# Minibinder design review: an Alphaproteobacteria cyclic nucleotide-binding domain-containing protein

The target is a cyclic nucleotide-binding domain-containing protein from Alphaproteobacteria.

Target sequence: MGGYYIVEEYISWEPNTVIYKFGDQSDYAYLLEKGAVEILSENGTKVGYVNAKEVFGEQSILLETPRTVTAVAIEKSSAVKIPKETLLKEFKESSILIRAILRSTYLRLTNLNTTITKDLKNFFDKYH

Starting binder sequence: MSEREKLYEKLLEITEKTISGELSFEEFVDKAKELKKEYAEVLKKDPSLTMEEAIDEINNFVQAVINHLFKVVIKLAQ

This is the structural model for those sequences.
Amino acid sequence: MGGYYIVEEYISWEPNTVIYKFGDQSDYAYLLEKGAVEILSENGTKVGYVNAKEVFGEQSILLETPRTVTAVAIEKSSAVKIPKETLLKEFKESSILIRAILRSTYLRLTNLNTTITKDLKNFFDKYH
Amino acid sequence: MSEREKLYEKLLEITEKTISGELSFEEFVDKAKELKKEYAEVLKKDPSLTMEEAIDEINNFVQAVINHLFKVVIKLAQ
């Protein structure tokens, strides 16, 4: 069959626009073309940032969860929207090794939270 | 700059070094694990925190670590 087509859907945000919130359904990731985005935790702590030419919003899609963070445009920004289904299809078609490494490392980094959380709870119980 | 803010900056630093190739992926993971432990120790030293607040703070830092992990993995896959 003949050629292929690259379909790009653009979106723009004014400064201080909330792009998505913690807990939202994750339908898109974004490739930021211009501007800047801050990533906030559930309670509003700055936990990351996104510069032009970086992808964001992909984590919850790849983990198949609701949004795990809030994203806010802090400048006038523009991005290419990446539909959830497109990202998942391309990721599943990528190297199985990369997917396994991501999954394994994610679990290793999150499993330590259980241990650290137990240590913190024990400490605070002791020093009330 | 607070001790907690310094740890967020160190996390960014190891991420940038990993993307640039200065650090290996394995070194990134090892260093991120050490930063998480260090962050927990900083929280223990803060007398103003309740247990609930300290748990929230470590969860926030872990979320930051995970955000940087995804940034690294996606960049290395390109």

All structures and effects on binding described here come from computation, not from experiment.

## The target's strands and the helix around Asn113

The first candidate carries Lys33Glu + Asn67Phe, and under these mutations predicted binding is better. The starting design has no reliably modelled position on the target. Now Glu33, on binder helix 2, forms a salt bridge with target Arg108 and touches target Leu109. Phe67, on binder helix 3, lies against the target's Ile39, Gly48 and Val50, a nonpolar strand surface suited to an aromatic ring. Either mutation could account for the gain, and both are carried forward.

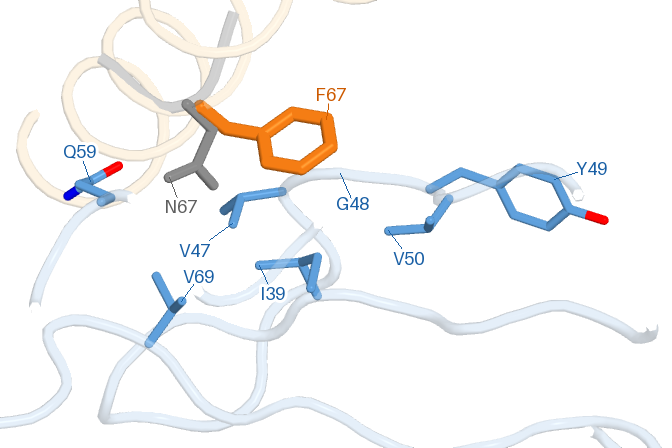
Asn67Phe near target Ile39, Gly48 and Val50, with the old side chain gray, the new one orange and target residues blue. Each close-up shows one of several predicted models, with close polar atoms joined by dashes; the text follows the consensus of the predictions, so the two can differ.

Val62Lys, on helix 3, is predicted to stabilize the complex and is kept. The valine touches target Thr110, whereas the lysine lies against target Asn113. Binder Glu33 and Lys36 also reach target Leu112, and Lys36 meets target Asn113, although binder Ile66 leaves target Thr110. A long side chain with a polar tip may suit this partly polar stretch better than a short, branched one.

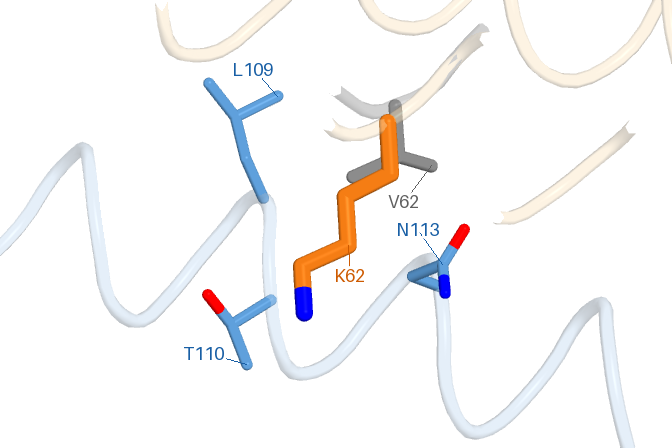
Val62Lys beside target Leu109, Thr110 and Asn113.

## The patch around target Leu120

With Leu43Met + Lys44Phe, modelled target engagement is greatly reduced relative to the best design so far. Both original helix 2 residues rest against target Leu120, and Lys44 also touches target Phe123 and pairs with target Asp119. After the mutations, the binder can no longer be placed with confidence. Phenylalanine cannot form that salt bridge, but its effect is inseparable from that of the methionine.

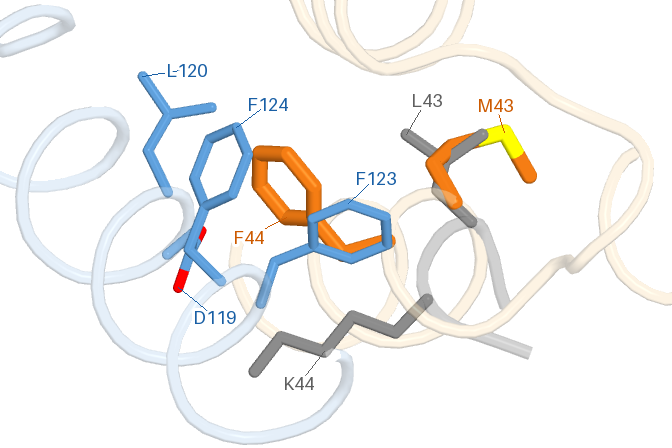
Leu43Met + Lys44Phe with target Asp119, Leu120, Phe123 and Phe124.

The computed effect of Leu43Ile is strongly unfavorable for binding. Leucine reaches target Leu120, while isoleucine holds no consistent contact, and binder Lys44 loses its salt bridge to target Asp119 amid other shifts. Since both side chains are hydrophobic and equal in size, shape is the likely cause: branching next to the backbone may fit this site poorly. Leu43 stays.

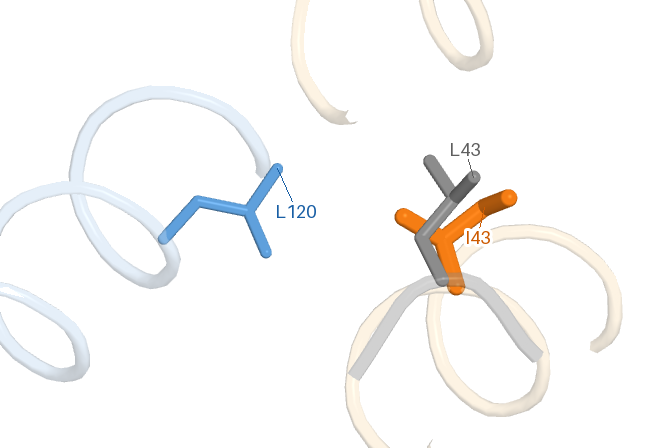
Leu43Ile beside target Leu120.

## The target's loops and the binder's C-terminus

Asn60Asp appears inconsequential for predicted binding and is not adopted here. At this helix 3 position, both side chains hydrogen-bond to the target's Ser41, Asn43 and Thr45, and binder Asp56 now also touches target Asn43. Aspartate has nearly the shape of asparagine, which probably lets it meet this polar loop in the same way.

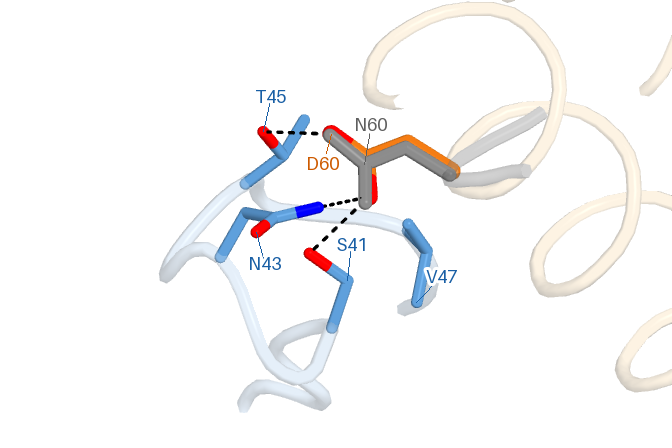
Asn60Asp facing target Ser41, Asn43 and Thr45.

Under Ala77Gly, predicted binding is essentially unaffected. The alanine, at the end of helix 3, only grazes target Ile98, and glycine has no lasting contact, so there seems little to lose. Elsewhere, binder His68 gains a hydrogen bond to the backbone of target Val47, while binder Asn60 loses its bond to target Thr45. Alanine is retained.

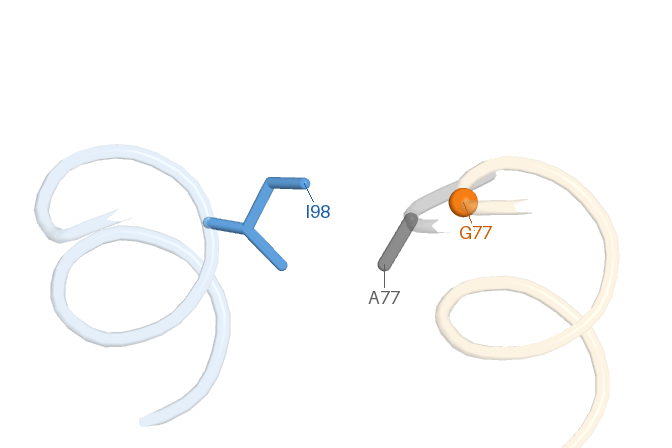
Ala77Gly near target Ile98.

Gln63Glu, on helix 3, is expected to stabilize the complex and joins the best design so far. Glutamine and glutamate both sit against Val69 in a target loop, and the new contact is farther along the helix, between binder Ile74 and target Val55. The mutation adds a negative charge with little change in shape, and the contacts do not clearly explain the gain.

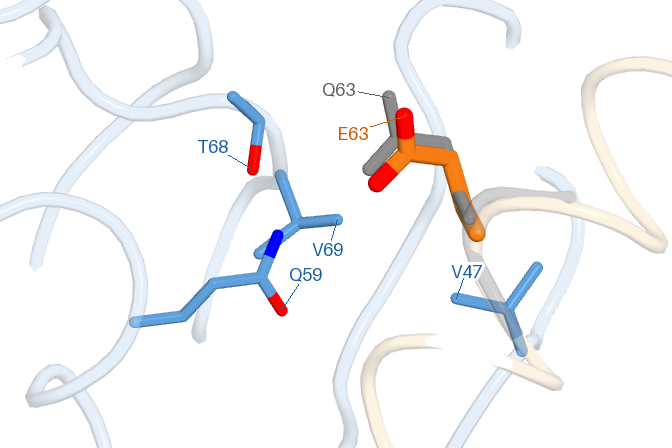
Gln63Glu among target Val47, Gln59, Thr68 and Val69.

## The helical surface around target Leu102 and Leu109

With Asp30Glu + Lys36Met, both on helix 2, modelled engagement is comparable to the best design so far. Asp30 forms a salt bridge with target Arg108, which the longer Glu30 hardly contacts. Met36 gives up the lysine's hydrogen bond to the backbone of target Leu109, but lies along the target's Leu109, Leu112 and Asn113. A loss at one position may offset a gain at the other. The pair is set aside.

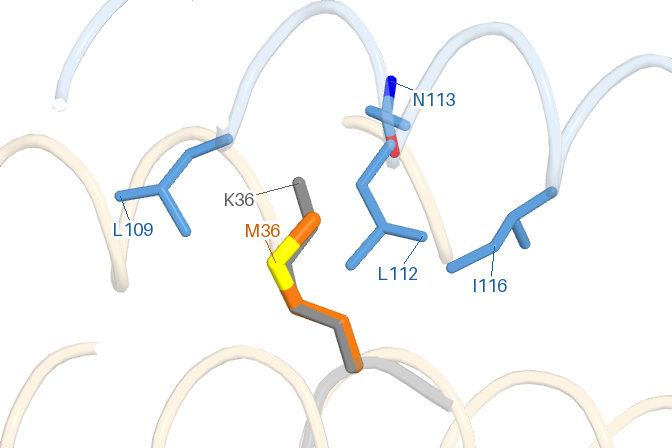
Lys36Met with target Leu109, Leu112, Asn113 and Ile116.

Val73Asp has a strongly unfavorable predicted effect on binding. Either residue at this helix 3 position touches target Leu102, but aspartate puts a charge against a hydrocarbon side chain, probably shedding water without gaining a polar partner. Binder Val29 and Glu33 also lose their packing against target Arg108. Val73 stays.

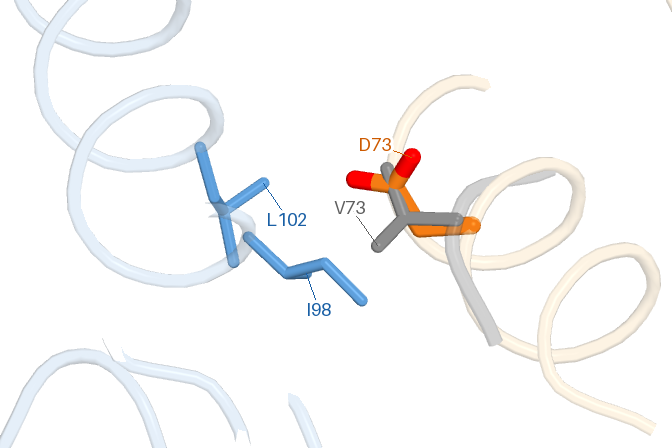
Val73Asp beside target Ile98 and Leu102.

Ala54Arg + Phe70His, both on helix 3, appears highly detrimental to predicted binding and is dropped. Ala54 sits against target Phe124, and Phe70 nestles among the target's Glu58, Gln59, Leu62, Leu63 and Leu102. The mutant has no dependable bound arrangement. Arginine may crowd a site suited to a methyl group, and histidine may be too small and polar for the leucine-rich pocket, but neither is tested alone.

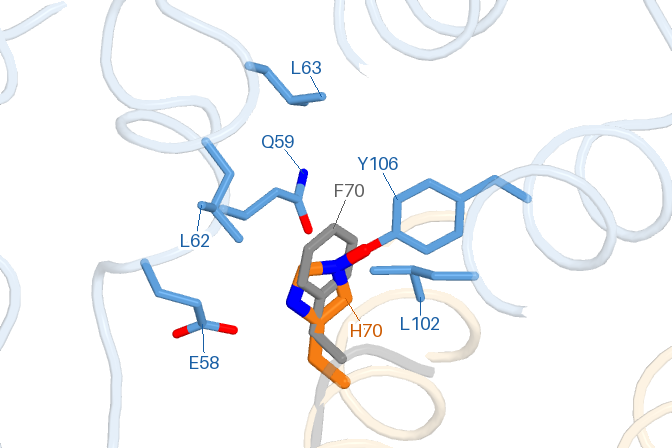
Phe70His among target Glu58, Gln59, Leu62, Leu63 and Leu102.

Under Ala77Met, computed binding is about the same. Alanine has no persistent partner in the best design so far, whereas methionine extends to target Phe91. Meanwhile, binder Phe67 loses touch with target Tyr49, and binder Leu69 with target Tyr106. The added hydrophobic contact may be too peripheral to outweigh these losses, and the mutation is not kept.

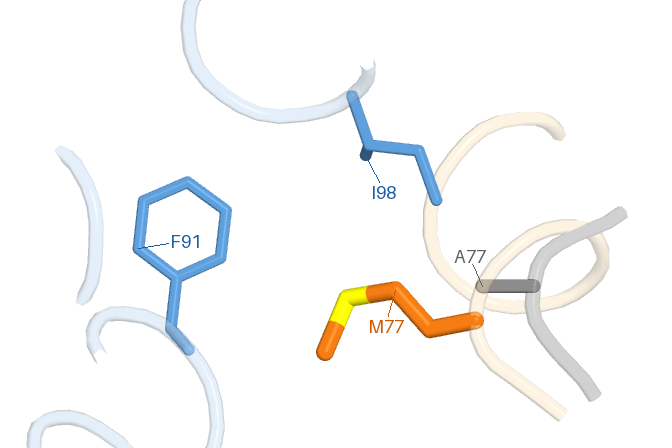
Ala77Met near target Phe91 and Ile98.

## The target's Ser41–Thr45 loop and helical face

Lys36Met + Asn60Asp is predicted to stabilize the complex, and both mutations are carried forward. Met36 again trades a backbone hydrogen bond for nonpolar contact with target Leu109. Asp60 keeps the loop hydrogen bonds and fits more closely against target Ser41 and Asn43. Along helix 2, binder Glu33, Lys37 and Ala40 gain contact with target Leu109, Leu112 and Leu120, respectively. Each mutation has appeared in a neutral candidate, so the benefit may depend on combining them, on retaining Asp30, or on the presence of Glu63 in the binder.

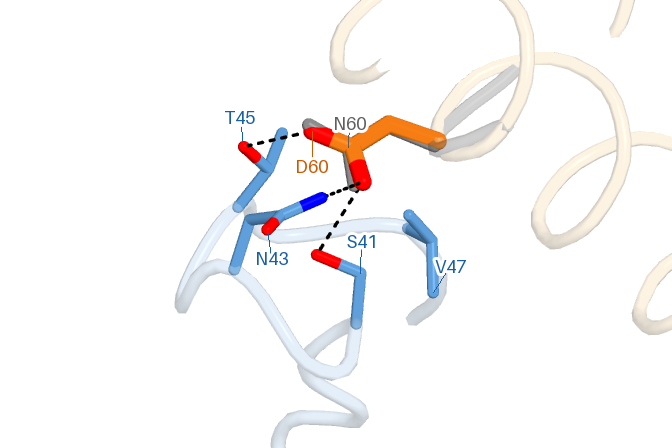
Asn60Asp with target Ser41, Asn43, Thr45 and Val47.

With Phe25Tyr + Asp60Glu, predicted engagement falls far below that of the best design so far. Tyr25, on helix 2, keeps the ring's contacts with target Ile101 and Thr105 and adds a hydrogen bond to the latter. Glu60 still hydrogen-bonds to the loop but no longer rests against target Thr45. Binder Asp56 and Phe70 lose touch with target Asn43 and Glu58, respectively. Either larger side chain might displace the binder, though these modest changes do not explain so large a drop.

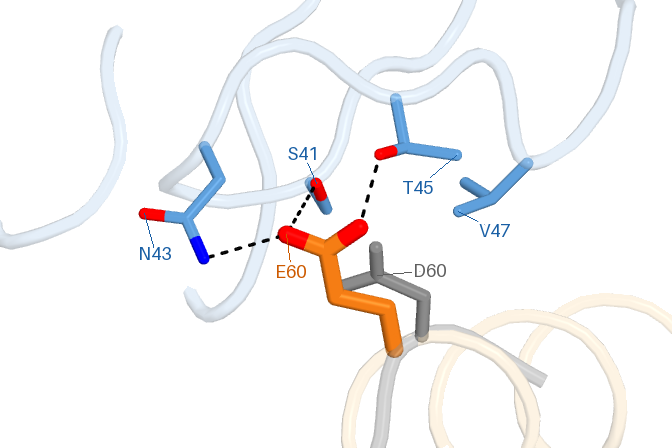
Asp60Glu facing target Ser41, Asn43 and Thr45.

The modelled effect of Leu69Gln, on helix 3, is unfavorable for binding. Leucine lies against target Leu102 and Thr105, whereas glutamine only brushes target Thr105 and Leu109. Binder Val29, Glu33 and Lys37 also lose contacts along this target helix. A polar amide probably cannot replace the leucine's hydrophobic packing, and Leu69 stays.

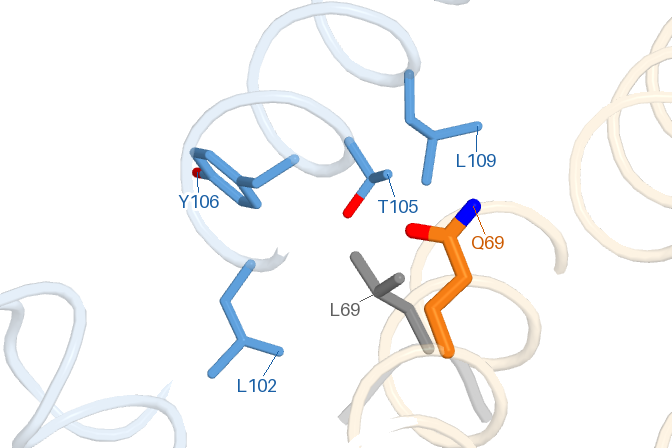
Leu69Gln with target Leu102, Thr105, Tyr106 and Leu109.

Asp60Phe + Val73Ile appears detrimental to computed binding and is not kept. Phe60 touches target Ser41 and Asn43, but its ring cannot make the aspartate's hydrogen bonds. Ile73 preserves the valine's contact with target Leu102. The lost hydrogen bonds are the more likely cause, although the extra bulk at position 73 cannot be excluded.

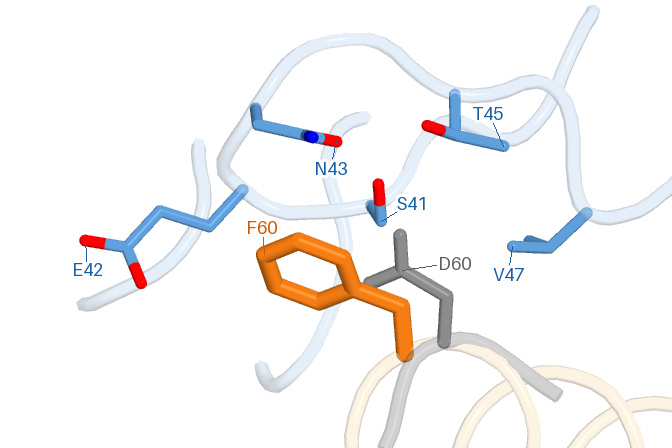
Asp60Phe beside target Ser41, Glu42, Asn43 and Thr45.

## The target's C-terminal region, polar loop and strands

Under Lys44Arg, predicted binding is essentially unaffected, and lysine is retained. Arginine keeps the contacts with target Leu120 and Phe123 but lacks the salt bridge to target Asp119. Binder Glu41 also ceases to sit near that aspartate, which may relieve repulsion in compensation. The salt bridge itself therefore seems dispensable.

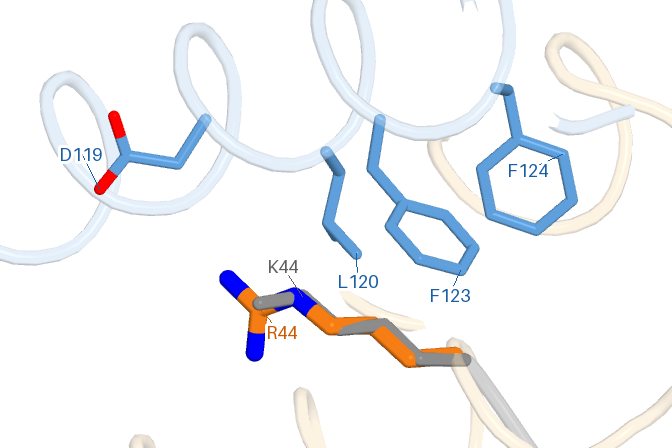
Lys44Arg near target Asp119, Leu120 and Phe123.

With Ile58Met + Asp60Asn, modelled engagement is reduced relative to the best design so far. Met58, on helix 3, keeps the isoleucine's contacts with target Ile116 and Leu120 and adds target Thr117. Asn60 loses the hydrogen bond to target Asn43, while binder Met36 and Ala40 part from target Leu109 and Leu120, respectively. The result fits a preference for aspartate in this background, but the methionine may also contribute. Neither is kept.

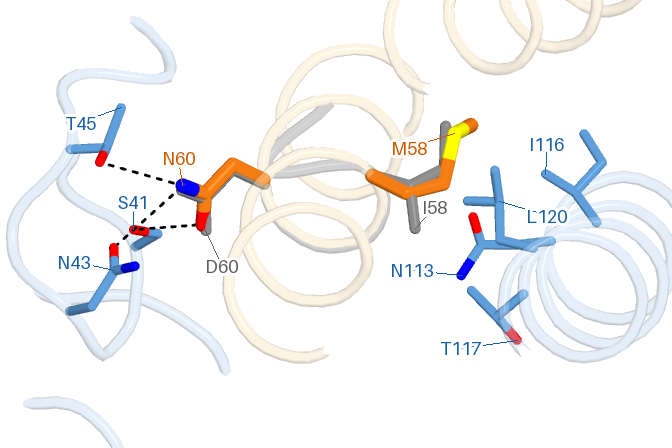
Ile58Met + Asp60Asn with target Ser41, Asn43, Thr45, Ile116, Thr117 and Leu120.

Phe67Asn, which restores the starting residue, has an unfavorable predicted effect on binding. The ring covers target Ile39, Gly48 and Val50, whereas asparagine only skims the target's Ile39, Val47, Gly48 and Gln59. This isolates a contribution from binder Phe67, probably the burial of nonpolar strand surface, and the phenylalanine stays.

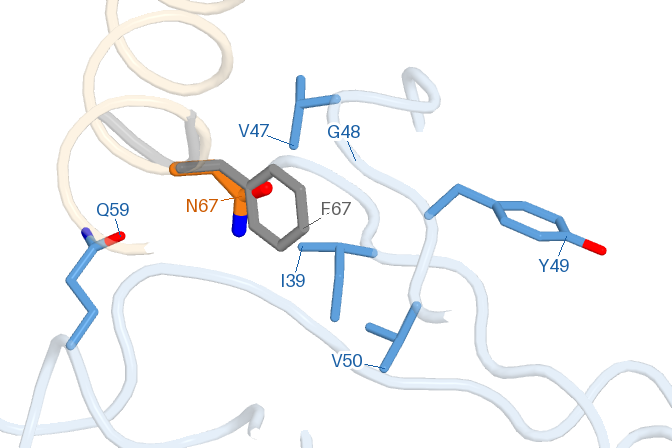
Phe67Asn over target Ile39, Val47, Gly48 and Val50.

## The whole interface

The best design overall carries Lys33Glu + Lys36Met + Asn60Asp + Val62Lys + Gln63Glu + Asn67Phe. It is predicted to bind far better than the starting design, and its interface is modelled with confidence.

Final binder sequence: MSEREKLYEKLLEITEKTISGELSFEEFVDKAEELMKEYAEVLKKDPSLTMEEAIDEINDFKEAVIFHLFKVVIKLAQ

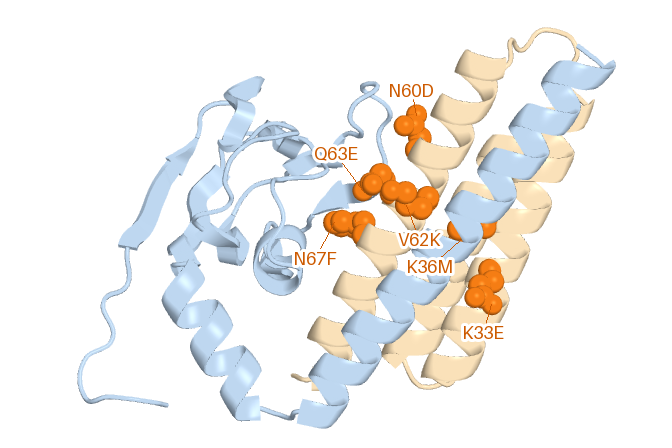
The final complex, with the target pale blue, the binder pale orange and side chains that differ from the start as orange spheres.

The predictions favor a hydrophobic face on binder helix 3: an aromatic ring at position 67 over the target's strands, with Leu69 and Val73 against target Leu102. Binder Phe70 in the leucine-rich pocket and the small Ala54 also look worth preserving, though they are only tested together. On helix 2, the predictions favor leucine at 43 against target Leu120 and accept lysine or arginine at 44. Acidic residues at 30 and 33 facing target Arg108, and methionine at 36, have support only from paired mutations.

Among the polar positions on helix 3, the predictions favor lysine at 62 beside target Asn113 and glutamate at 63, which hydrogen-bonds to target Thr68 in the final model. Position 60 seems to suit a short hydrogen-bonding side chain facing the target's Ser41–Thr45 loop, with aspartate doing best alongside binder Met36.

The predictions argue against aspartate at binder position 73, polar amides at 67 or 69, and even the conservative isoleucine at 43. Larger side chains at 60 are also suspect, on the evidence of paired mutations. At position 77, neither shrinking nor enlarging the side chain offers a predicted gain.